# Design review: an antibody Fv against a Rhodospirillaceae GYD domain-containing protein

Target sequence: MSKYVFIAKYSIDAIKGMISSPQDRKDAIGKLLSAAGMSMTDCFFSPSSARVVLIAEGPAKARDALVMMIMASGSFDLDSEVIDIVDSDEFIDCMKQAGQLVSAYKAAGQ

Starting Fv: VH: QVQLVQSGAEVKKPGASVKVSCKASGYDFTDGQIHWVRQAPGQGLEWMGWIMPAVGYTNYAQKFQGRVTMTRDTSISTAYMELSRLRSDDTAVYYCARELVIFTLLGYIDDIYWGQGTLVTVSS VL: DIQMTQSPSSLSASVGDRVTITCRASQSIGSLLNWYQQKPGKAPKLLIYAASKLQSGVPSRFSGSGSGTDFTLTISSLQPEDFATYYCQQTKTPYYTFGQGTKVEIK

Co-folded model of the target and the binder:
């Protein structure tokens, strides 16, 4: 399973709705992810930037579908981000592979 | 009114495959998901997986990975579950269930409705 | 996978009794829990979603509570049509799991 960080900014209408009816949003977001075939690892909210930060894992097709749903919902600004992430052991493997490619590459001159 | 009507009972021999159908009516078949759940005689409920009819995406329980295939035909609003290499312990009632999750500002609504079940008996 | 354990496995009760059934998750699931009722020879019926929210058409004598790992289904005054098997189900992960069931019997 691949792991992701989702960063989504709430629309003004969503903020107005949340202020008028304050509730814990974490479980609803968790249900959305599980219904989309993803598992939520963690969820954080930034009041200063009107953002939610989700850490989740799942197949790339589920990730892409969730991003499209978020964009179409009207609850979020189109300025949303998805960042693919790996743990430190996977990152070491990436660095080893990159090193093999760098050593095989001949920069200008030979 | 949401309705899920499943195909009739089947008797199979070990090693065969079975394909159970689930015909939906009373809602837009492409909304939500179709789950498959089985129940062996005298036993509890066991989740097998789901399909999203709109796109054909599937998600299978690890136990059934490699043996189960879930498909659909949107033109006739019908979902299918095929289980291969049947064993005697696959004898069960197989249910389809429609789940629609409606995300709201206040949380979510989870609408779940079940088919009548299909008995599959695996015996020599 | 998240394992769901129900208690008790069965119970006997009279019409009018208050009945409680518990469900424990092997790890925190927030409030992402459903309760189902199943009568012999019939498909399950959703009673409660999100741990405490009644499905449309479910009598108000049914209630659910809990969050995290410990959950309770309560029938405030048992009716003759409530004799059935009850299942909890976690929906926190994309791989839903059911509890083993609790059979509620007459007497």
């Amino acid at each position: 399973m691949s792991k992701y960080v989702f960063i989504a900014k709430y629309s003004i209408d969503a903020i107005k709705g949340m202020i008028s009816s304050p509730q814990d949003r974490k479980d609803a977001i968790g249900k959305l992810l599980s219904a989309a075939g993803m598992s939520m690892t963690d969820c954080f909210f930034s009041p200063s930037s009107a953002r939610v930060v989700l850490i989740a894992e799942g197949p790339a097709k589920a990730r892409d579908a969730l991003v499209m749903m978020i964009m179409a919902s009207g609850s979020f600004d189109l300025d949303s981000e998805v960042i693919d992430i790996v743990d430190s052991d996977e990152f070491i493997d990436c660095m080893k592979q990159a090193g093999q490619l760098v050593s095989a590459y001949k920069a200008a001159g030979q | 009114q949401v309705q899920l009507v499943q195909s009739g009972a089947e008797v199979k021999k070990p090693g065969a495959s079975v394909k159970v159908s689930c015909k939906a009516s009373g809602y837009d078949f492409t909304d939500g998901q179709i789950h498959w759940v089985r129940q062996a005689p005298g036993q509890g409920l066991e989740w097998m997986g789901w399909i999203m009819p709109a796109v054909g995406y599937t998600n299978y329980a690890q136990k059934f990975q490699g043996r189960v295939t879930m498909t659909r035909d949107t033109s006739i609003s019908t979902a299918y579950m095929e289980l291969s290499r049947l064993r005697s312990d696959d004898t069960a009632v197989y249910y389809c269930a429609r789940e629609l999750v409606i995300f709201t500002l206040l949380g979510y609504i989870d609408d779940i409705y079940w088919g009548q079940g299909t008995l599959v008996t695996v015996s020599s | 996978d998240i394992q769901m354990t129900q208690s008790p496995s069965s119970l006997s009760a009279s019409v009018g009794d208050r009945v409680t059934i518990t469900c424990r998750a092997s790890q925190s699931i927030g409030s992402l829990l459903n309760w189902y009722q199943q009568k012999p020879g019939k498909a399950p019926k959703l009673l409660i979603y999100a741990a405490s929210k009644l499905q449309s058409g479910v009598p108000s004598r049914f209630s659910g509570s809990g969050s995290g790992t410990d959950f309770t289904l309560t029938i405030s005054s048992l009716q003759p049509e409530d004799f059935a098997t009850y299942y909890c189900q976690q929906t926190k992960t994309p791989y839903y799991t059911f509890g083993q069931g609790t059979k509620v019997e007459i007497k």

The site was a largely helical patch of the target's GYD domain-containing sequence, centered on K31. That lysine formed salt bridges with heavy-chain E99 and D110 and hydrogen bonds with light-chain T91 and Y96. CDR-H3 extended toward target R25, while the light chain ran from target D27 to S39.

Numbering is sequential along each chain. All structures and binding outcomes were computed, not measured. Each trial was compared with the baseline, the best design up to that point.

## Trial 1: heavy-chain G107R and Y108R

With G107R and Y108R installed, the Fv was predicted to be a far inferior binder. In CDR-H3, Y108 had rested against target A28 and K31, and G107 had grazed A28. The variant could not be placed reliably, but the arginines plausibly crowded the helix and repelled K31.

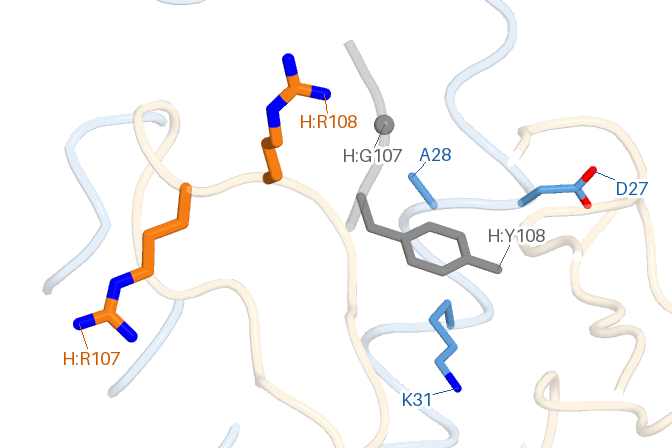
Heavy-chain G107R and Y108R overlaid on the earlier pose near target D27, A28 and K31, with old side chains gray, new ones orange and target residues blue. In every panel, a dashed line is a polar contact in that particular model; the text counts only contacts that most of the models share.

## Trial 2: heavy-chain E99D and F103M

E99D with F103M was predicted to be detrimental to binding. E99 had paired with target K31, and F103 had covered target A28. No dependable pose emerged. The shorter acid may have struggled to reach the lysine, or methionine may have replaced the flat ring poorly.

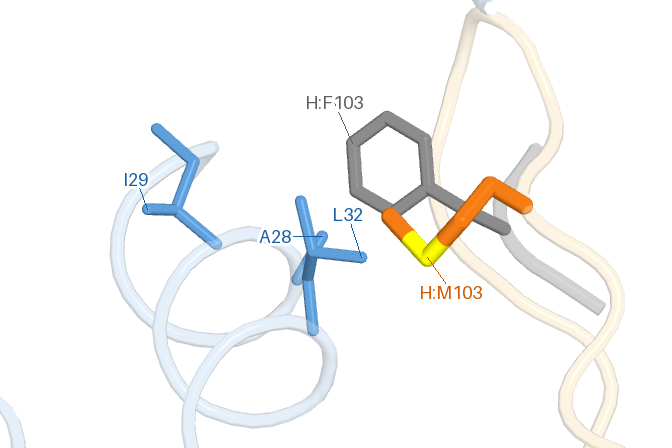
Heavy-chain F103M with target A28, I29 and L32.

## Trial 3: heavy-chain L105W and light-chain L32T

The L105W/L32T variant was predicted to bind less favorably than the baseline. Heavy-chain L105 had touched target G17 and made a backbone hydrogen bond to R25. Light-chain L32, in CDR-L1, had lain across target D27, G30 and K31. The new pose was uncertain, leaving tryptophan's bulk and threonine's shorter reach as possible causes.

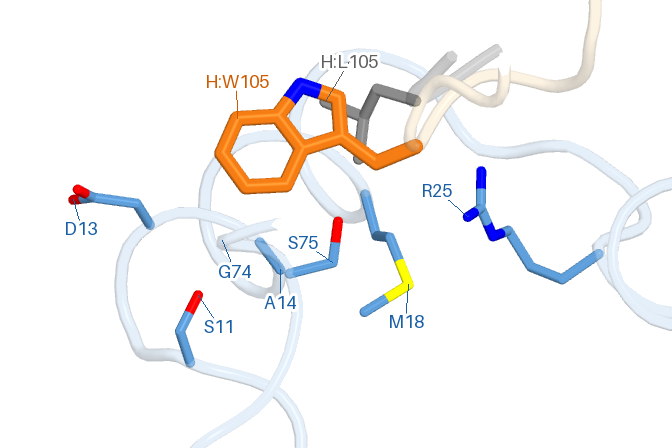
Heavy-chain L105W with target residues including A14, M18 and R25.

## Trial 4: heavy-chain L105D and L106G

For L105D with L106G, the computed verdict was favorable. D105 traded the leucine's contacts for a salt bridge with target R25. L106 had leaned on target Q23, whereas G106 only skimmed Q23 to R25 and A28. Charge pairing probably helped, and glycine may have let the loop adjust, but their contributions were not separated. Both mutations entered the baseline.

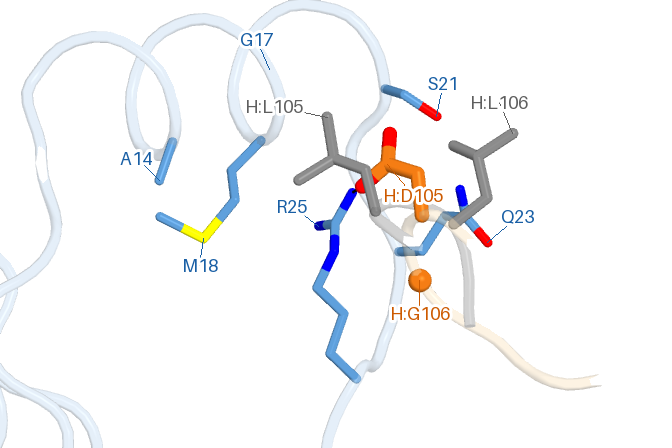
Heavy-chain L105D and L106G with target residues including G17, Q23 and R25.

## Trial 5: heavy-chain F103L and light-chain L32K

The F103L/L32K variant was predicted to be a much weaker binder. In the new baseline, heavy-chain F103 sat against target K31 and L32. No reliable pose was found for the variant. Leucine offered less surface than the ring, and a lysine at light-chain 32 would have put positive charge beside target K31.

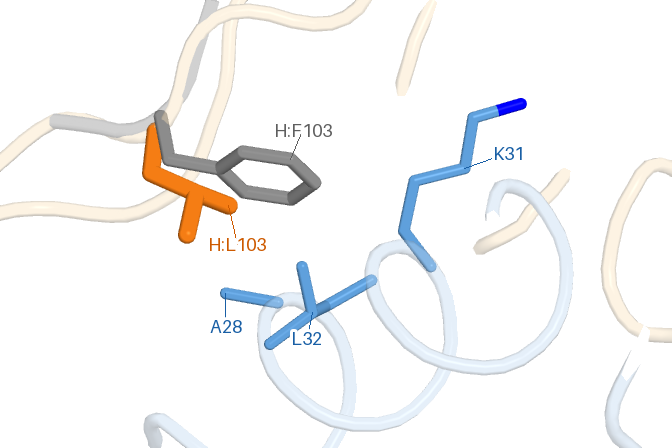
Heavy-chain F103L overlaid on the earlier pose, with target A28, K31 and L32.

## Trial 6: heavy-chain F103E and light-chain L32M

Carrying F103E and L32M, the Fv was modelled as a far inferior binder. Its placement was again unresolved. Glutamate may have been poorly suited to the nonpolar contact with target L32, while flexible methionine may have fitted target D27, G30 and K31 less snugly than leucine.

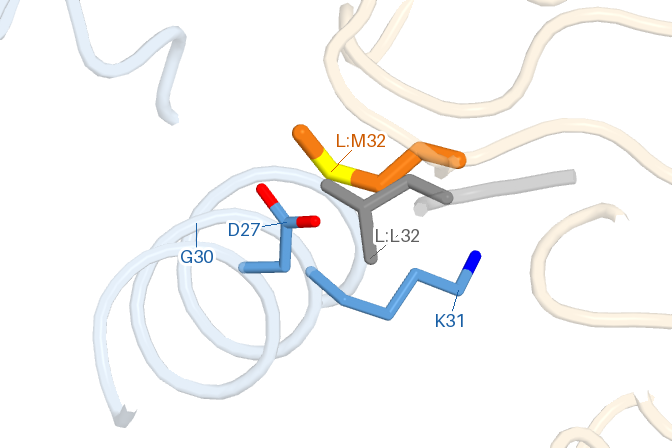
Light-chain L32M with target D27, G30 and K31.

## Trial 7: heavy-chain F103Y and light-chain S31Y

Relative to the baseline, F103Y with S31Y was likely detrimental to predicted binding. Heavy-chain Y103 shifted from target K31 and L32 to A28. Light-chain Y31 kept the backbone hydrogen bond to target D27, replaced serine's side-chain bond with packing, and bonded to the A28 backbone.

Elsewhere, heavy-chain W50 gained contact with target A36, but the D105 salt bridge to target R25 gave way to a backbone hydrogen bond. Light-chain K92 also lost its bond to the target M40 backbone. These losses may have outweighed the gains.

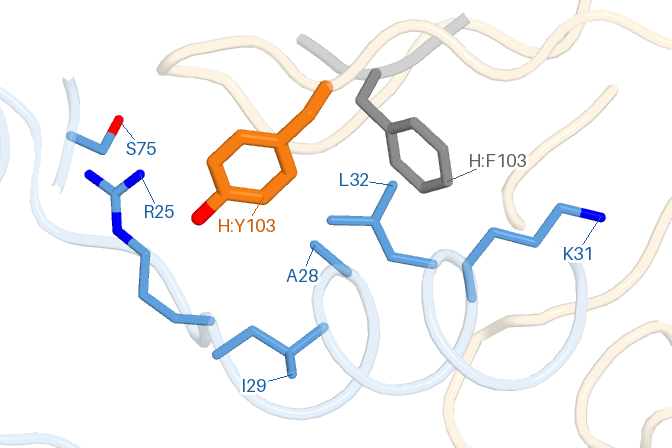
Heavy-chain F103Y with target residues including A28, K31 and L32.

## Trial 8: heavy-chain D110N and light-chain S31R

The D110N/S31R variant was computed to bind about as favorably as the baseline. Heavy-chain N110 lost the salt bridge and scarcely reached target K31. Light-chain R31 kept the backbone bond to target D27 and lay against it, without forming a salt bridge. Either both changes mattered little or they offset each other. Neither was kept.

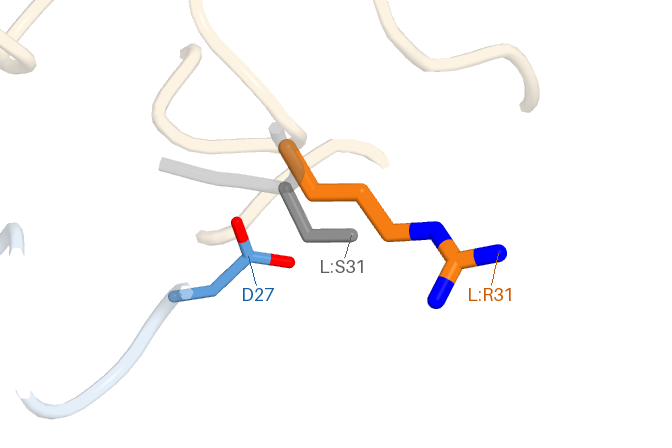
Light-chain S31R with target D27.

## Trial 9: heavy-chain Q33N and light-chain G30F

For Q33N with G30F, the predicted verdict was favorable. In CDR-H1, N33 preserved the hydrogen bond to the target A35 backbone. Light-chain G30 had only brushed target D27, whereas F30 settled against K26 and M40. A ring suits methionine and lysine's hydrocarbon stem, making this the likelier source of the gain, though it was not tested alone. Both mutations joined the baseline.

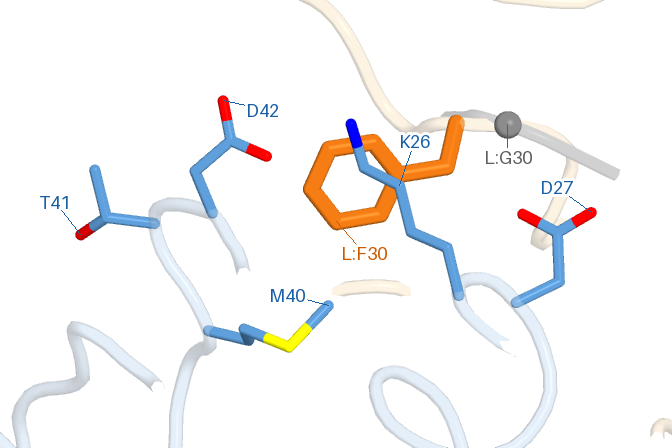
Light-chain G30F with target residues including K26, D27 and M40.

## Trial 10: heavy-chain V101F and light-chain Y96F

The V101F/Y96F variant was expected to bind more weakly than the baseline. In CDR-L3, F96 lacked the hydroxyl that had bonded to target K31. Heavy-chain F101 extended valine's contact from target K31 to L32, but F103 moved off K31 toward A28, and D105 lost its salt bridge to target R25. The larger side chain may have displaced CDR-H3.

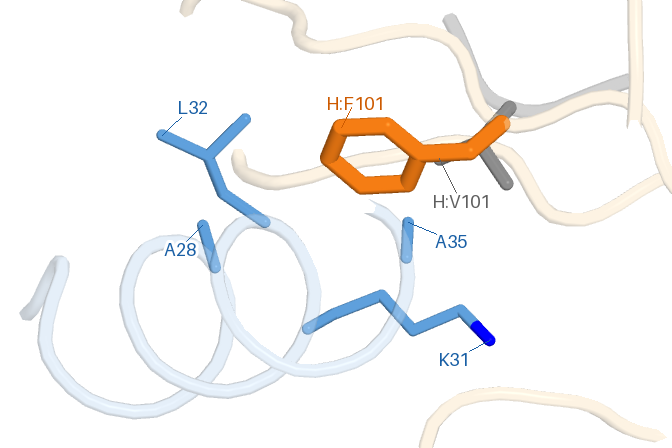
Heavy-chain V101F with target A28, K31, L32 and A35.

## Trial 11: heavy-chain Y57S and light-chain Y96F

With Y57S and Y96F installed, the Fv was predicted to be a roughly equivalent binder. The CDR-H2 contact with target K61 disappeared, as did the light-chain hydrogen bond to target K31. Neither seemed essential, which pointed toward V101F as the main liability in trial 10. The baseline was unchanged.

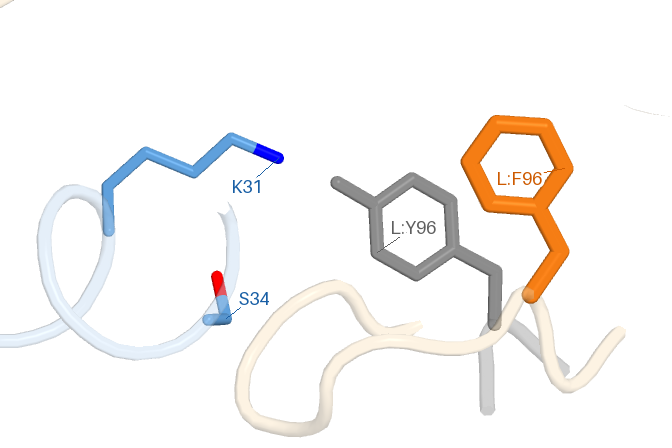
Light-chain Y96F with target K31 and S34.

## Trial 12: heavy-chain F103W and light-chain F30V

F103W with F30V was predicted to be detrimental to binding. Heavy-chain W103 retained target K31 and L32 and added A35. Light-chain V30 still touched target K26 but no longer reached M40, and neighboring S31 lost its side-chain bond to target D27. Reduced light-chain coverage was a plausible cause, although tryptophan could also have contributed.

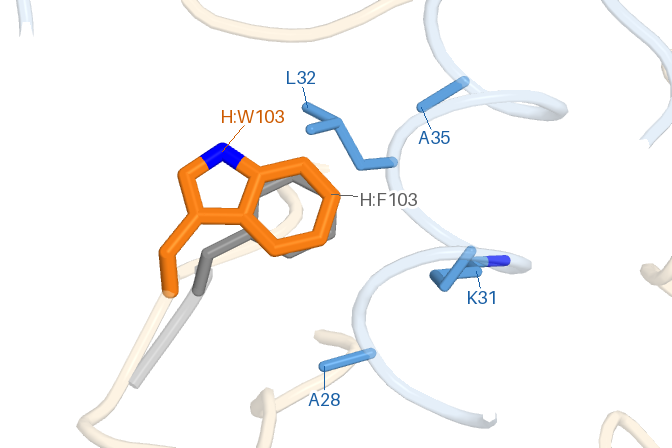
Heavy-chain F103W with target A28, K31, L32 and A35.

## Trial 13: heavy-chain Y108F and light-chain S31G

The Y108F/S31G variant was predicted to bind more favorably than the baseline. Heavy-chain F108 kept target A28 and K31 and added D27. Light-chain G31 retained only the backbone bond to D27, and heavy-chain N33 lost its bond to target A35. Trimming both side chains may have allowed a closer fit, but the contacts did not fully explain the gain. This variant became the baseline.

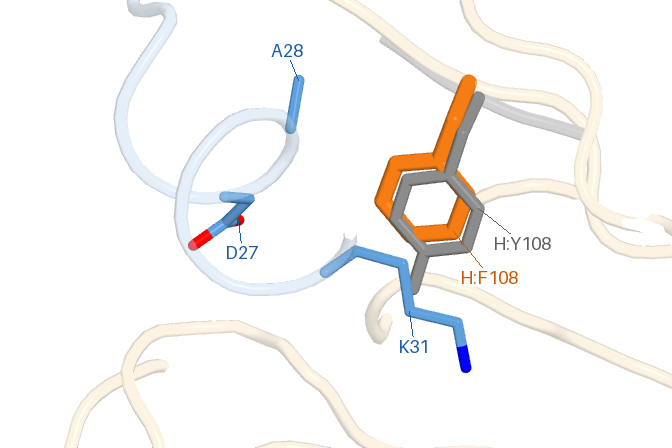
Heavy-chain Y108F with target D27, A28 and K31.

## Trial 14: light-chain L32Q and T93S

For L32Q with T93S, the computed verdict was unfavorable. Q32 kept target G30 and K31 and bonded to S34, but left D27. In CDR-L3, S93 largely lost threonine's contact with target S39. Heavy-chain N33 regained its bond to target A35, and light-chain K92 bonded to S39. The added hydrogen bonds apparently did not repay the lost packing.

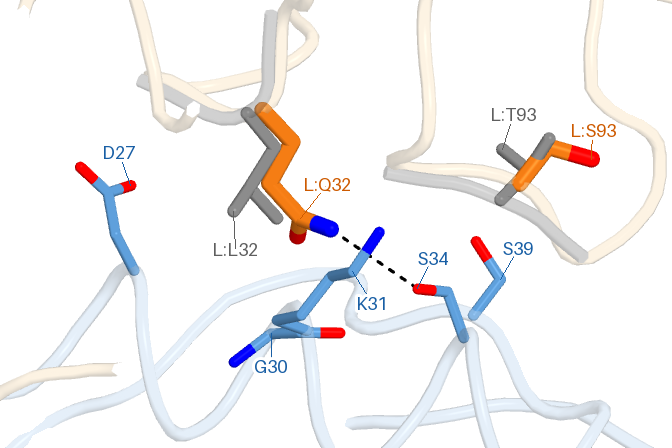
Light-chain L32Q and T93S with target D27, G30, K31, S34 and S39.

## The resulting design

The best design came from trial 13 and carried heavy-chain Q33N, L105D, L106G and Y108F with light-chain G30F and S31G. It was predicted to bind far better than the starting Fv, with moderate confidence in the modelled interface.

Final Fv: VH: QVQLVQSGAEVKKPGASVKVSCKASGYDFTDGNIHWVRQAPGQGLEWMGWIMPAVGYTNYAQKFQGRVTMTRDTSISTAYMELSRLRSDDTAVYYCARELVIFTDGGFIDDIYWGQGTLVTVSS VL: DIQMTQSPSSLSASVGDRVTITCRASQSIFGLLNWYQQKPGKAPKLLIYAASKLQSGVPSRFSGSGSGTDFTLTISSLQPEDFATYYCQQTKTPYYTFGQGTKVEIK

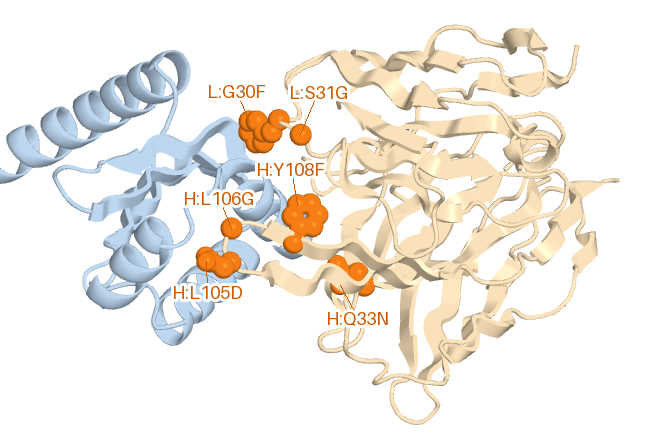
The final complex, with the target pale blue, the Fv pale orange and side chains that differ from the start as orange spheres.

## What the target wants from a binder

The predictions favored surrounding target K31 with both negative charge and nonpolar surface. Heavy-chain E99 and D110 supplied the charge, while heavy-chain V101, F103 and F108 and light-chain L32 supplied the packing. Every pair that replaced heavy-chain F103 or light-chain L32 fared worse, although none isolated either position.

Around that core, the models favored an acid at heavy-chain 105 facing target R25, followed by glycine, and a ring at light-chain 30 spanning target K26 and M40. Light-chain 31 held target D27 through its backbone, so glycine sufficed. Heavy-chain Y57 and D110 and the light-chain Y96 hydroxyl appeared more negotiable.

The predictions argued against positive charge at heavy-chain 107 and 108 or light-chain 32, extra bulk at heavy-chain 101, and trading close packing for hydrogen bonds. Because all mutations came in pairs, these single-position preferences remain inferences.